The starting design was a 64-residue minibinder set against a bacterial glucose 1-dehydrogenase, whose sequence here may cover only part of the enzyme.

Target: MNTSTGLTRFTSPGSGLYAAAKGSVEVFTRYLAKELGARGIRANTIAPGPVNTEFSGDTYIKNPSLKDTIGSYAALGRIGEASDIGGVVASLCTDEMGWVTGQRIEASGGMLL

Starting design: MKEAALIPIPTPDGYTIIVLVASPDMTEEELREVAEEAFEEAAEEAGLDLEFDEDFVEIVPVRG

The binder laid its second strand alongside a target strand, with binder I17, V19 and V21 making backbone hydrogen bonds to target I46, N44 and R42, respectively. The binder's helix rested against a target helix, with binder V34 on target L36, A38 on L32, and E41, A42 and E45 around F28. Near the binder's N terminus, K2 formed a salt bridge with target D95 and L6 leaned on target V89.

Every structure and every shift in binding described here was predicted by computation, and none was measured.

## Step 1: K2L/R63F

With K2L/R63F, the modelled interaction got weaker. Leucine could not keep the salt bridge from binder K2 to target D95, and only grazed target C93. Binder R63 had brushed target T94, while phenylalanine found no lasting partner. The binder also shifted, taking its E41 and E45 off target F28. Losing the charge pair was a plausible cost, but the two changes were not tested separately. The starting design remained the best design so far.

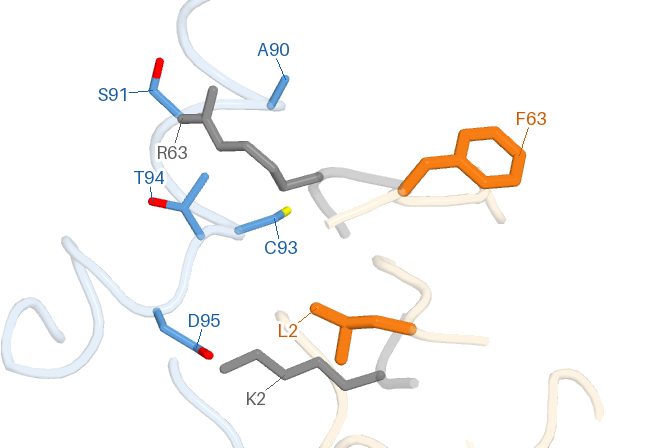
K2L/R63F near target C93, T94 and D95, with old side chains in gray, new ones in orange and target residues in blue. Dashes in these pictures mark polar contacts in a single prediction; some don't hold up in repeat predictions, and the text doesn't count them.

## Step 2: V34R

V34R left the modelled interaction about as strong as before. In the binder's helix, valine had rested on target L36; arginine gave up that contact and brought a positive charge close to target R39. Meanwhile, binder E30 formed a salt bridge with R39 and binder L20 reached target L32. These gains may have offset the repulsion and the lost packing. The change was not kept.

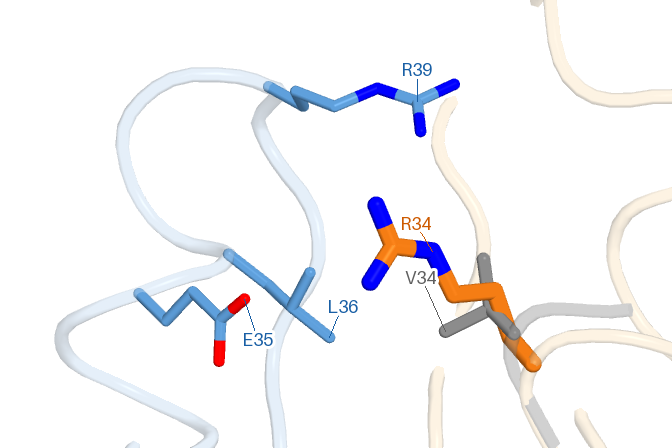
V34R beside target E35, L36 and R39.

## Step 3: L20Q/V21T

The modelled interaction became much weaker with L20Q/V21T, which put two polar side chains into the binder's second strand. L20 had lain against target A43, and V21 against target R42 and C93. Afterwards, glutamine took over the backbone bond to R42 and the contact with C93, while threonine only skimmed target I41.

This suggested that the strand had slipped out of register. Further along, binder Y15 left target P48, and binder T16 and I18 left target V25. Both changes were dropped.

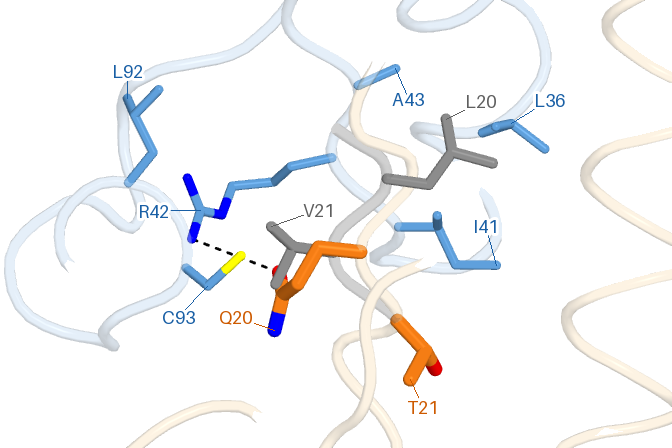
L20Q/V21T with target I41, R42, A43 and C93.

## Step 4: I17R/A46R

I17R/A46R weakened the modelled interaction greatly. In the binder's second strand, arginine 17 kept the backbone bond to target I46, which does not require a particular side chain. At the end of the binder's helix, arginine 46 lay against target V27, where alanine had touched target A21. The binder moved and lost contacts with target V25, G40 and F28. Long, charged side chains probably suited these largely nonpolar surroundings poorly, though the blame could not be divided between them. Neither was retained.

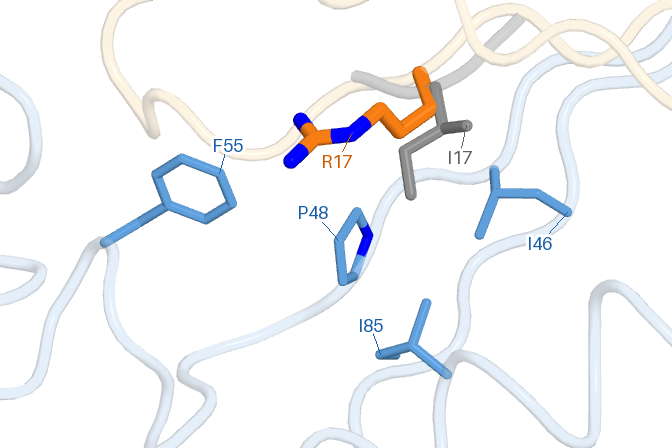
I17R among target I46, P48, F55 and I85.

## Step 5: V34E

V34E made no appreciable difference to the modelled interaction. Glutamate traded the valine's contact with target L36 for a salt bridge to target R39, and binder A38 came away from target L32. Opposite charges at binder position 34 had now given the same result, suggesting a tolerant site. A salt bridge near solvent often gains little, since both partners give up favorable contact with water to form it. Valine stayed.

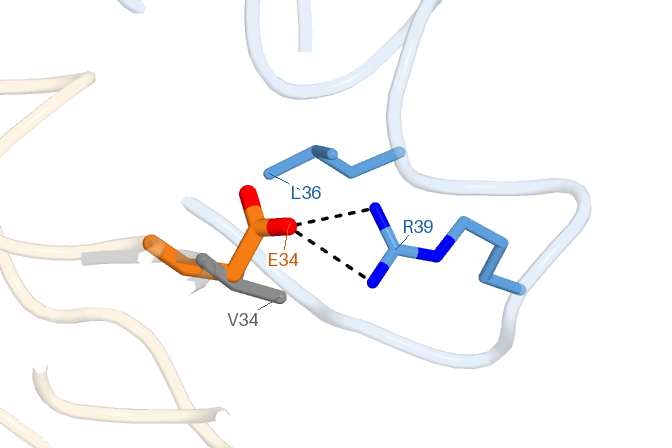
V34E next to target L36 and R39.

## Step 6: A22W/A42L

After A22W/A42L, the modelled interaction was far weaker. Binder A22, in the second strand, had sat just within reach of target G40 and I41, and binder A42, in the helix, had pressed against target F28. The variant could not be placed reliably on the target, so its contacts could not be read. Either larger side chain might have crowded the interface or disturbed the binder's own fold. The pair was discarded.

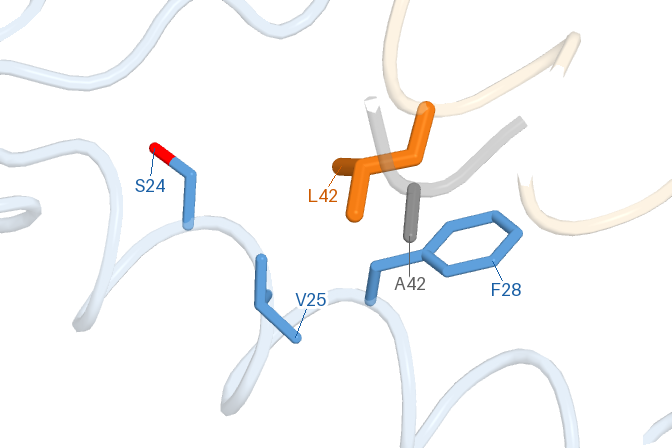
A42L near target S24, V25 and F28, with the variant laid onto the earlier design's pose.

## Step 7: K2I/A22Y

K2I/A22Y also made the modelled interaction much weaker. It removed the charge that paired binder K2 with target D95, and put an aromatic ring where binder A22 had approached target G40 and I41. Again, no dependable placement emerged. A bulky residue at binder position 22 was common to this step and the previous one, which hinted at limited room there, but each time it had a companion change. The starting design was still the best design so far.

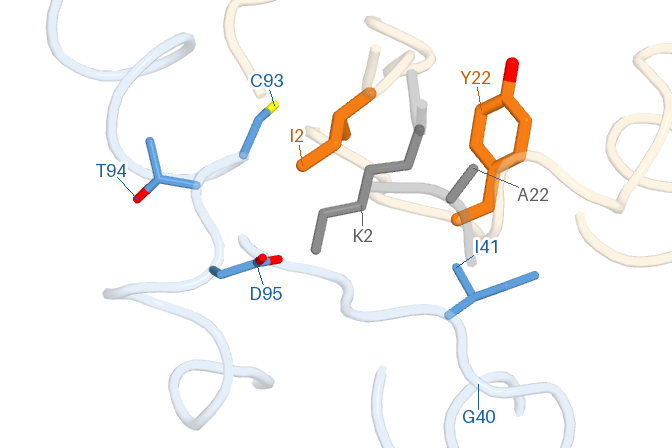
K2I/A22Y with target G40, I41, C93, T94 and D95.

## Step 8: A42E

On its own, A42E weakened the modelled interaction. Glutamate still touched target F28, as alanine had, but the binder shifted: its E45 left F28, and its A46 and L48 left target A21. A small side chain lets two helices approach closely, and a longer, charged one probably disturbed that fit. Limited space would also be consistent with the earlier variant carrying leucine here. Alanine was kept.

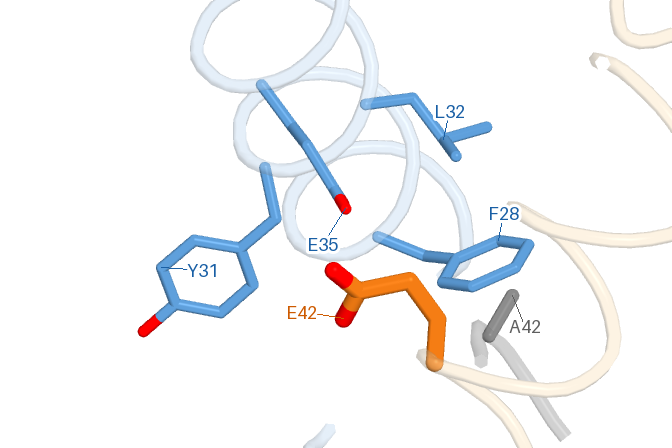
A42E with target F28, Y31, L32 and E35, the old binder laid onto the new pose.

## Step 9: L20E

The modelled interaction got far weaker with L20E. Leucine, in the binder's second strand, had rested on target A43, near the nonpolar L36 and I41. With glutamate, the binder had no trustworthy position on the target. Burying a charge among such side chains is costly, which was the likely explanation and agreed with the result for the variant containing L20Q. The change was rejected.

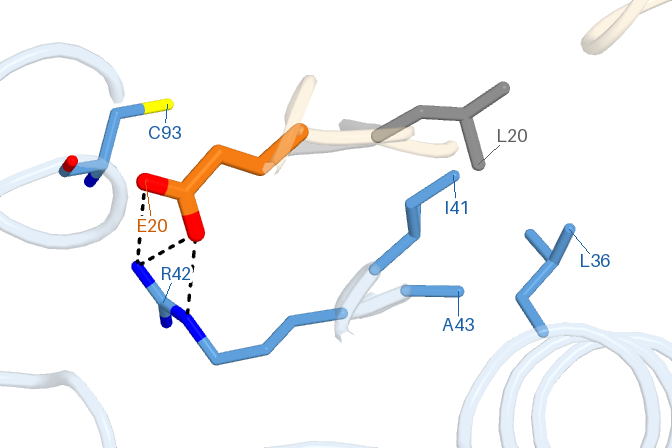
L20E near target L36, I41, R42 and A43.

## Step 10: V21E

V21E gave a weaker modelled interaction. Glutamate preserved the valine's backbone bond to target R42 and its side-chain contacts with R42 and C93, and even added a salt bridge to R42. The binder shifted, and its V34 reached target I41.

The contacts alone did not explain the decline. One possibility was that valine, which favors strands and is nonpolar, suited the spot beside target L92 and C93 better than a charged group. It stayed in place.

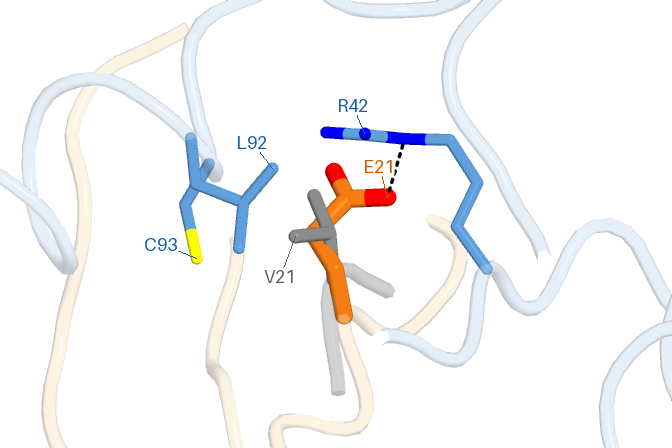
V21E beside target R42, L92 and C93.

## Step 11: P12Y

With P12Y, the modelled interaction was essentially unchanged. Proline, in the loop between the binder's first two strands, had no persistent target contact, whereas tyrosine lay against target Y18 and A20. As the binder moved, its P10 and Y15 found target F10 and L7, but its A46 and L48 lost target A21. The new contacts seemed to replace old ones with no net benefit, and the change was not carried forward.

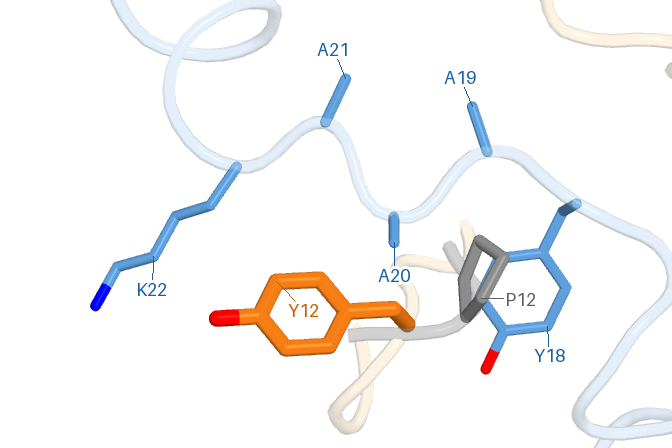
P12Y along target Y18 to K22, with the old binder laid onto the new pose.

## Step 12: S23P/M26V

S23P/M26V made the modelled interaction stronger. Both positions lay in the loop joining the binder's second strand to its helix. Serine had touched target G40, and proline covered both G40 and I41. Methionine had packed against target I41, while the shorter valine only brushed I41 and R39.

The binder settled differently. Its K2 gained a hydrogen bond to the backbone of target C93, its I9 moved from target V25 to F28, and its T11 took up V25 as T16 and I18 let go. Proline may have stiffened the loop while adding nonpolar contact, but neither change could be credited alone. This became the best design so far, and both were carried forward.

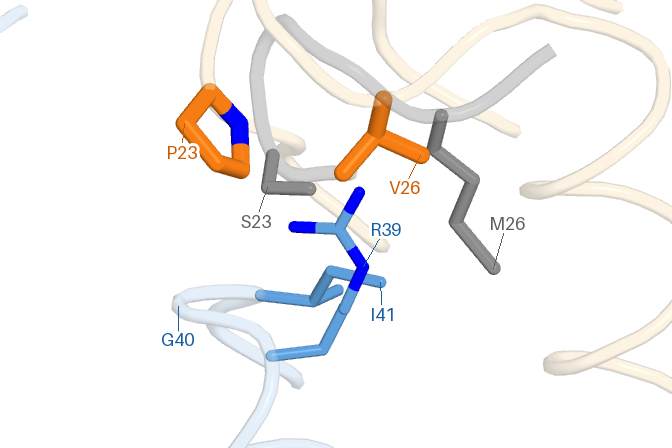
S23P/M26V against target R39, G40 and I41.

## Step 13: V34P

Adding V34P weakened the modelled interaction. Proline still touched target L36, but the binder shifted, and its I9, T11 and D13 lost target F28, V25 and A21, respectively. Since arginine and glutamate had been tolerated here in the starting design, the trouble probably lay in the backbone: proline lacks the amide hydrogen that a helix needs for its regular hydrogen bonds. Valine was retained.

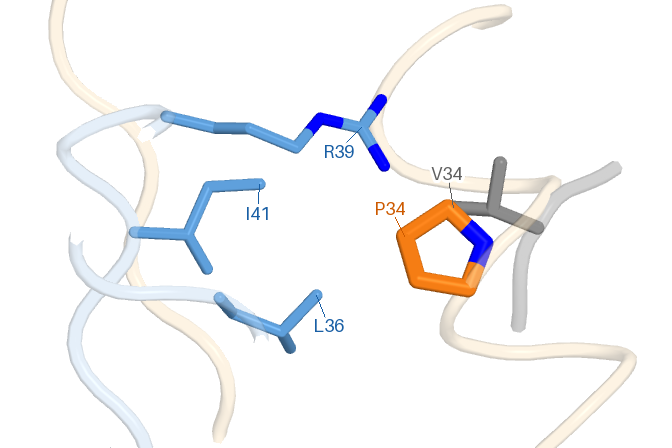
V34P with target L36, R39 and I41, the old binder laid onto the new pose.

## Step 14: L20I

The modelled interaction got weaker with L20I. In the best design so far, leucine touched target L36 and A43; isoleucine lost both and met target L32 instead. The binder moved, and its I9, T11 and D13 again lost contacts with the target helix. The two residues are equal in size and both nonpolar, but isoleucine branches nearer the backbone, so shape appeared to matter at this site too. The change was set aside.

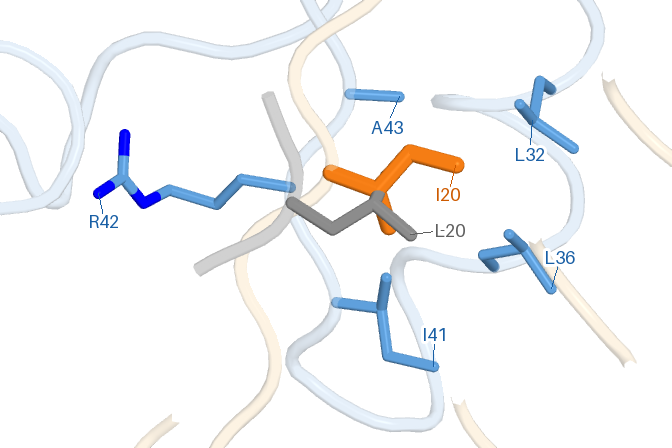
L20I among target L32, L36, I41 and A43.

## Step 15: L6V/P12E

L6V/P12E led to a weaker modelled interaction. On the binder's first strand, valine scarcely reached target V89, which leucine had packed against. In the following loop, proline had by now come to rest on target A21; glutamate exchanged this for a backbone hydrogen bond with target A20. The binder shifted, with the same losses at its I9, T11 and D13. Reduced nonpolar packing at either position could have been responsible, and neither change was kept.

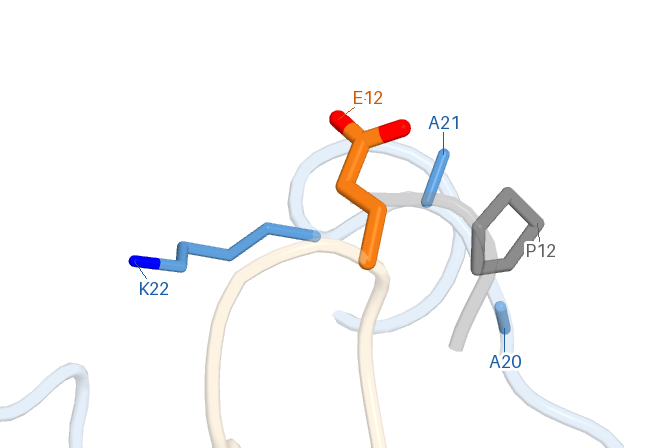
P12E near target A20, A21 and K22, with the old binder laid onto the new pose.

## Step 16: L20Y

L20Y strengthened the modelled interaction. Tyrosine kept the leucine's contacts with target L36 and A43 and extended to target L32, although binder I9 lost target F28 and binder L31 lost target I41. The broad ring probably filled the space between the target's helix and strand more completely. That fitted the other variants here: glutamine and glutamate offered less nonpolar surface, and isoleucine met only one side of the site. L20Y joined S23P/M26V in the best design so far.

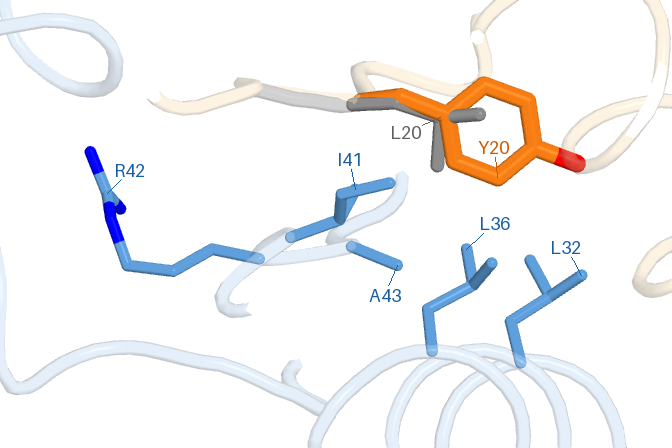
L20Y among target L32, L36, I41 and A43.

## Step 17: T16D/Y20L

With T16D/Y20L, the modelled interaction became weaker. In the binder's second strand, aspartate 16 kept the threonine's contact with target T45, reached target A47 and formed a salt bridge with target R104. Leucine 20 touched target L32, L36 and A43, just as tyrosine had, while binder T11 and D13 lost their hold on target V25.

Undoing the previous gain probably contributed, and suggested that tyrosine offered more than simply reaching L32. The aspartate's own effect remained unknown, but its salt bridge did not rescue the pair. Both changes were dropped.

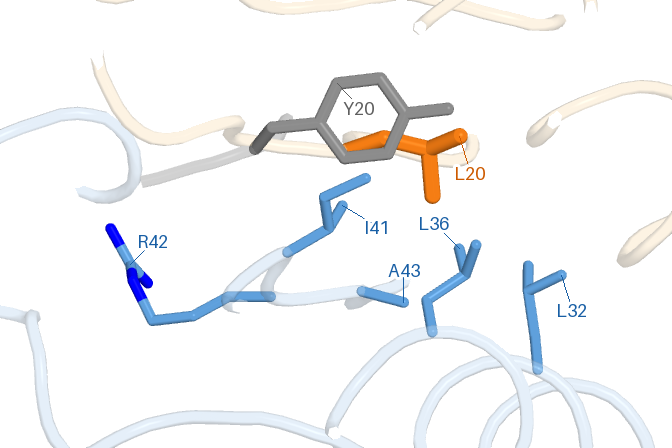
Y20L with target L32, L36, I41 and A43.

## Step 18: E41Q

E41Q left the modelled interaction much as it was. Binder E41, in the helix, had lain against target E35, placing like charges close together. Glutamine kept the contact and removed the charge. The lack of benefit suggested that the repulsion had been mild, perhaps screened by water, and the change was not adopted.

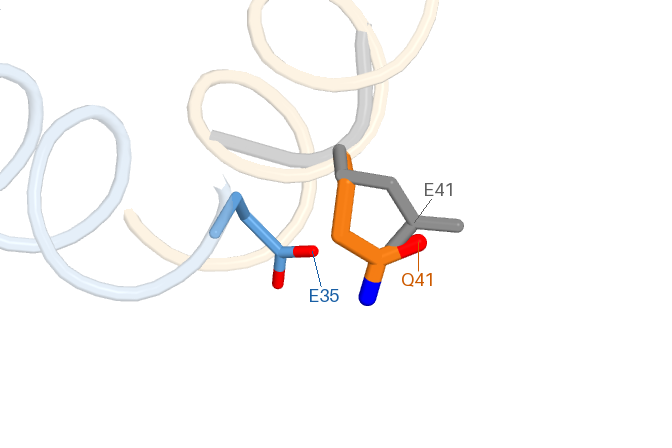
E41Q beside target E35.

## The final design

The best design overall came from step 16 and carried L20Y/S23P/M26V. Its modelled interaction was far stronger than that of the starting design, and its interface was predicted with confidence.

Final design: MKEAALIPIPTPDGYTIIVYVAPPDVTEEELREVAEEAFEEAAEEAGLDLEFDEDFVEIVPVRG

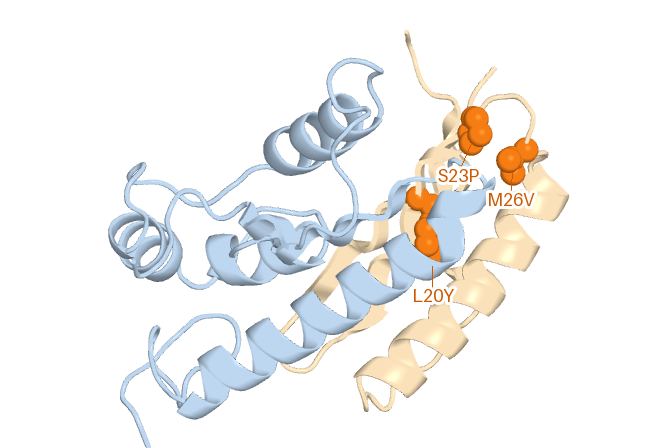
The whole final complex, with the target in pale blue, the binder in pale orange and the side chains that differ from the start as orange spheres.

## What this target wants

The predictions favored a binder strand paired with target R42, N44 and I46 through the backbones of binder I17, V19 and V21, with nonpolar side chains alongside. Binder position 20 was the clearest guide: tyrosine spanning target L32, L36 and A43 did best, ahead of leucine, while isoleucine and especially glutamate did worse. Valine was preferred at binder position 21, against target R42 and C93, and P23 with V26 was favored as a pair beside target G40 and I41.

The other main surface surrounded target F28, which in the final design met binder I18, F39, A42, A43, A46, L48 and L50. Here the predictions favored keeping a small alanine at binder position 42. With less certainty, since these were only changed in pairs, they supported binder K2 for target D95, binder L6 for target V89, and a small residue at binder position 22.

The changes to avoid were charges at binder positions 20, 21 and 42, proline within the helix, and probably arginine at binder positions 17 and 46. Adjusting charge at binder positions 34 and 41 made little difference, and no variant that placed a new salt bridge on a changed residue came out ahead. The predicted gains came with closer nonpolar fit around the paired strand.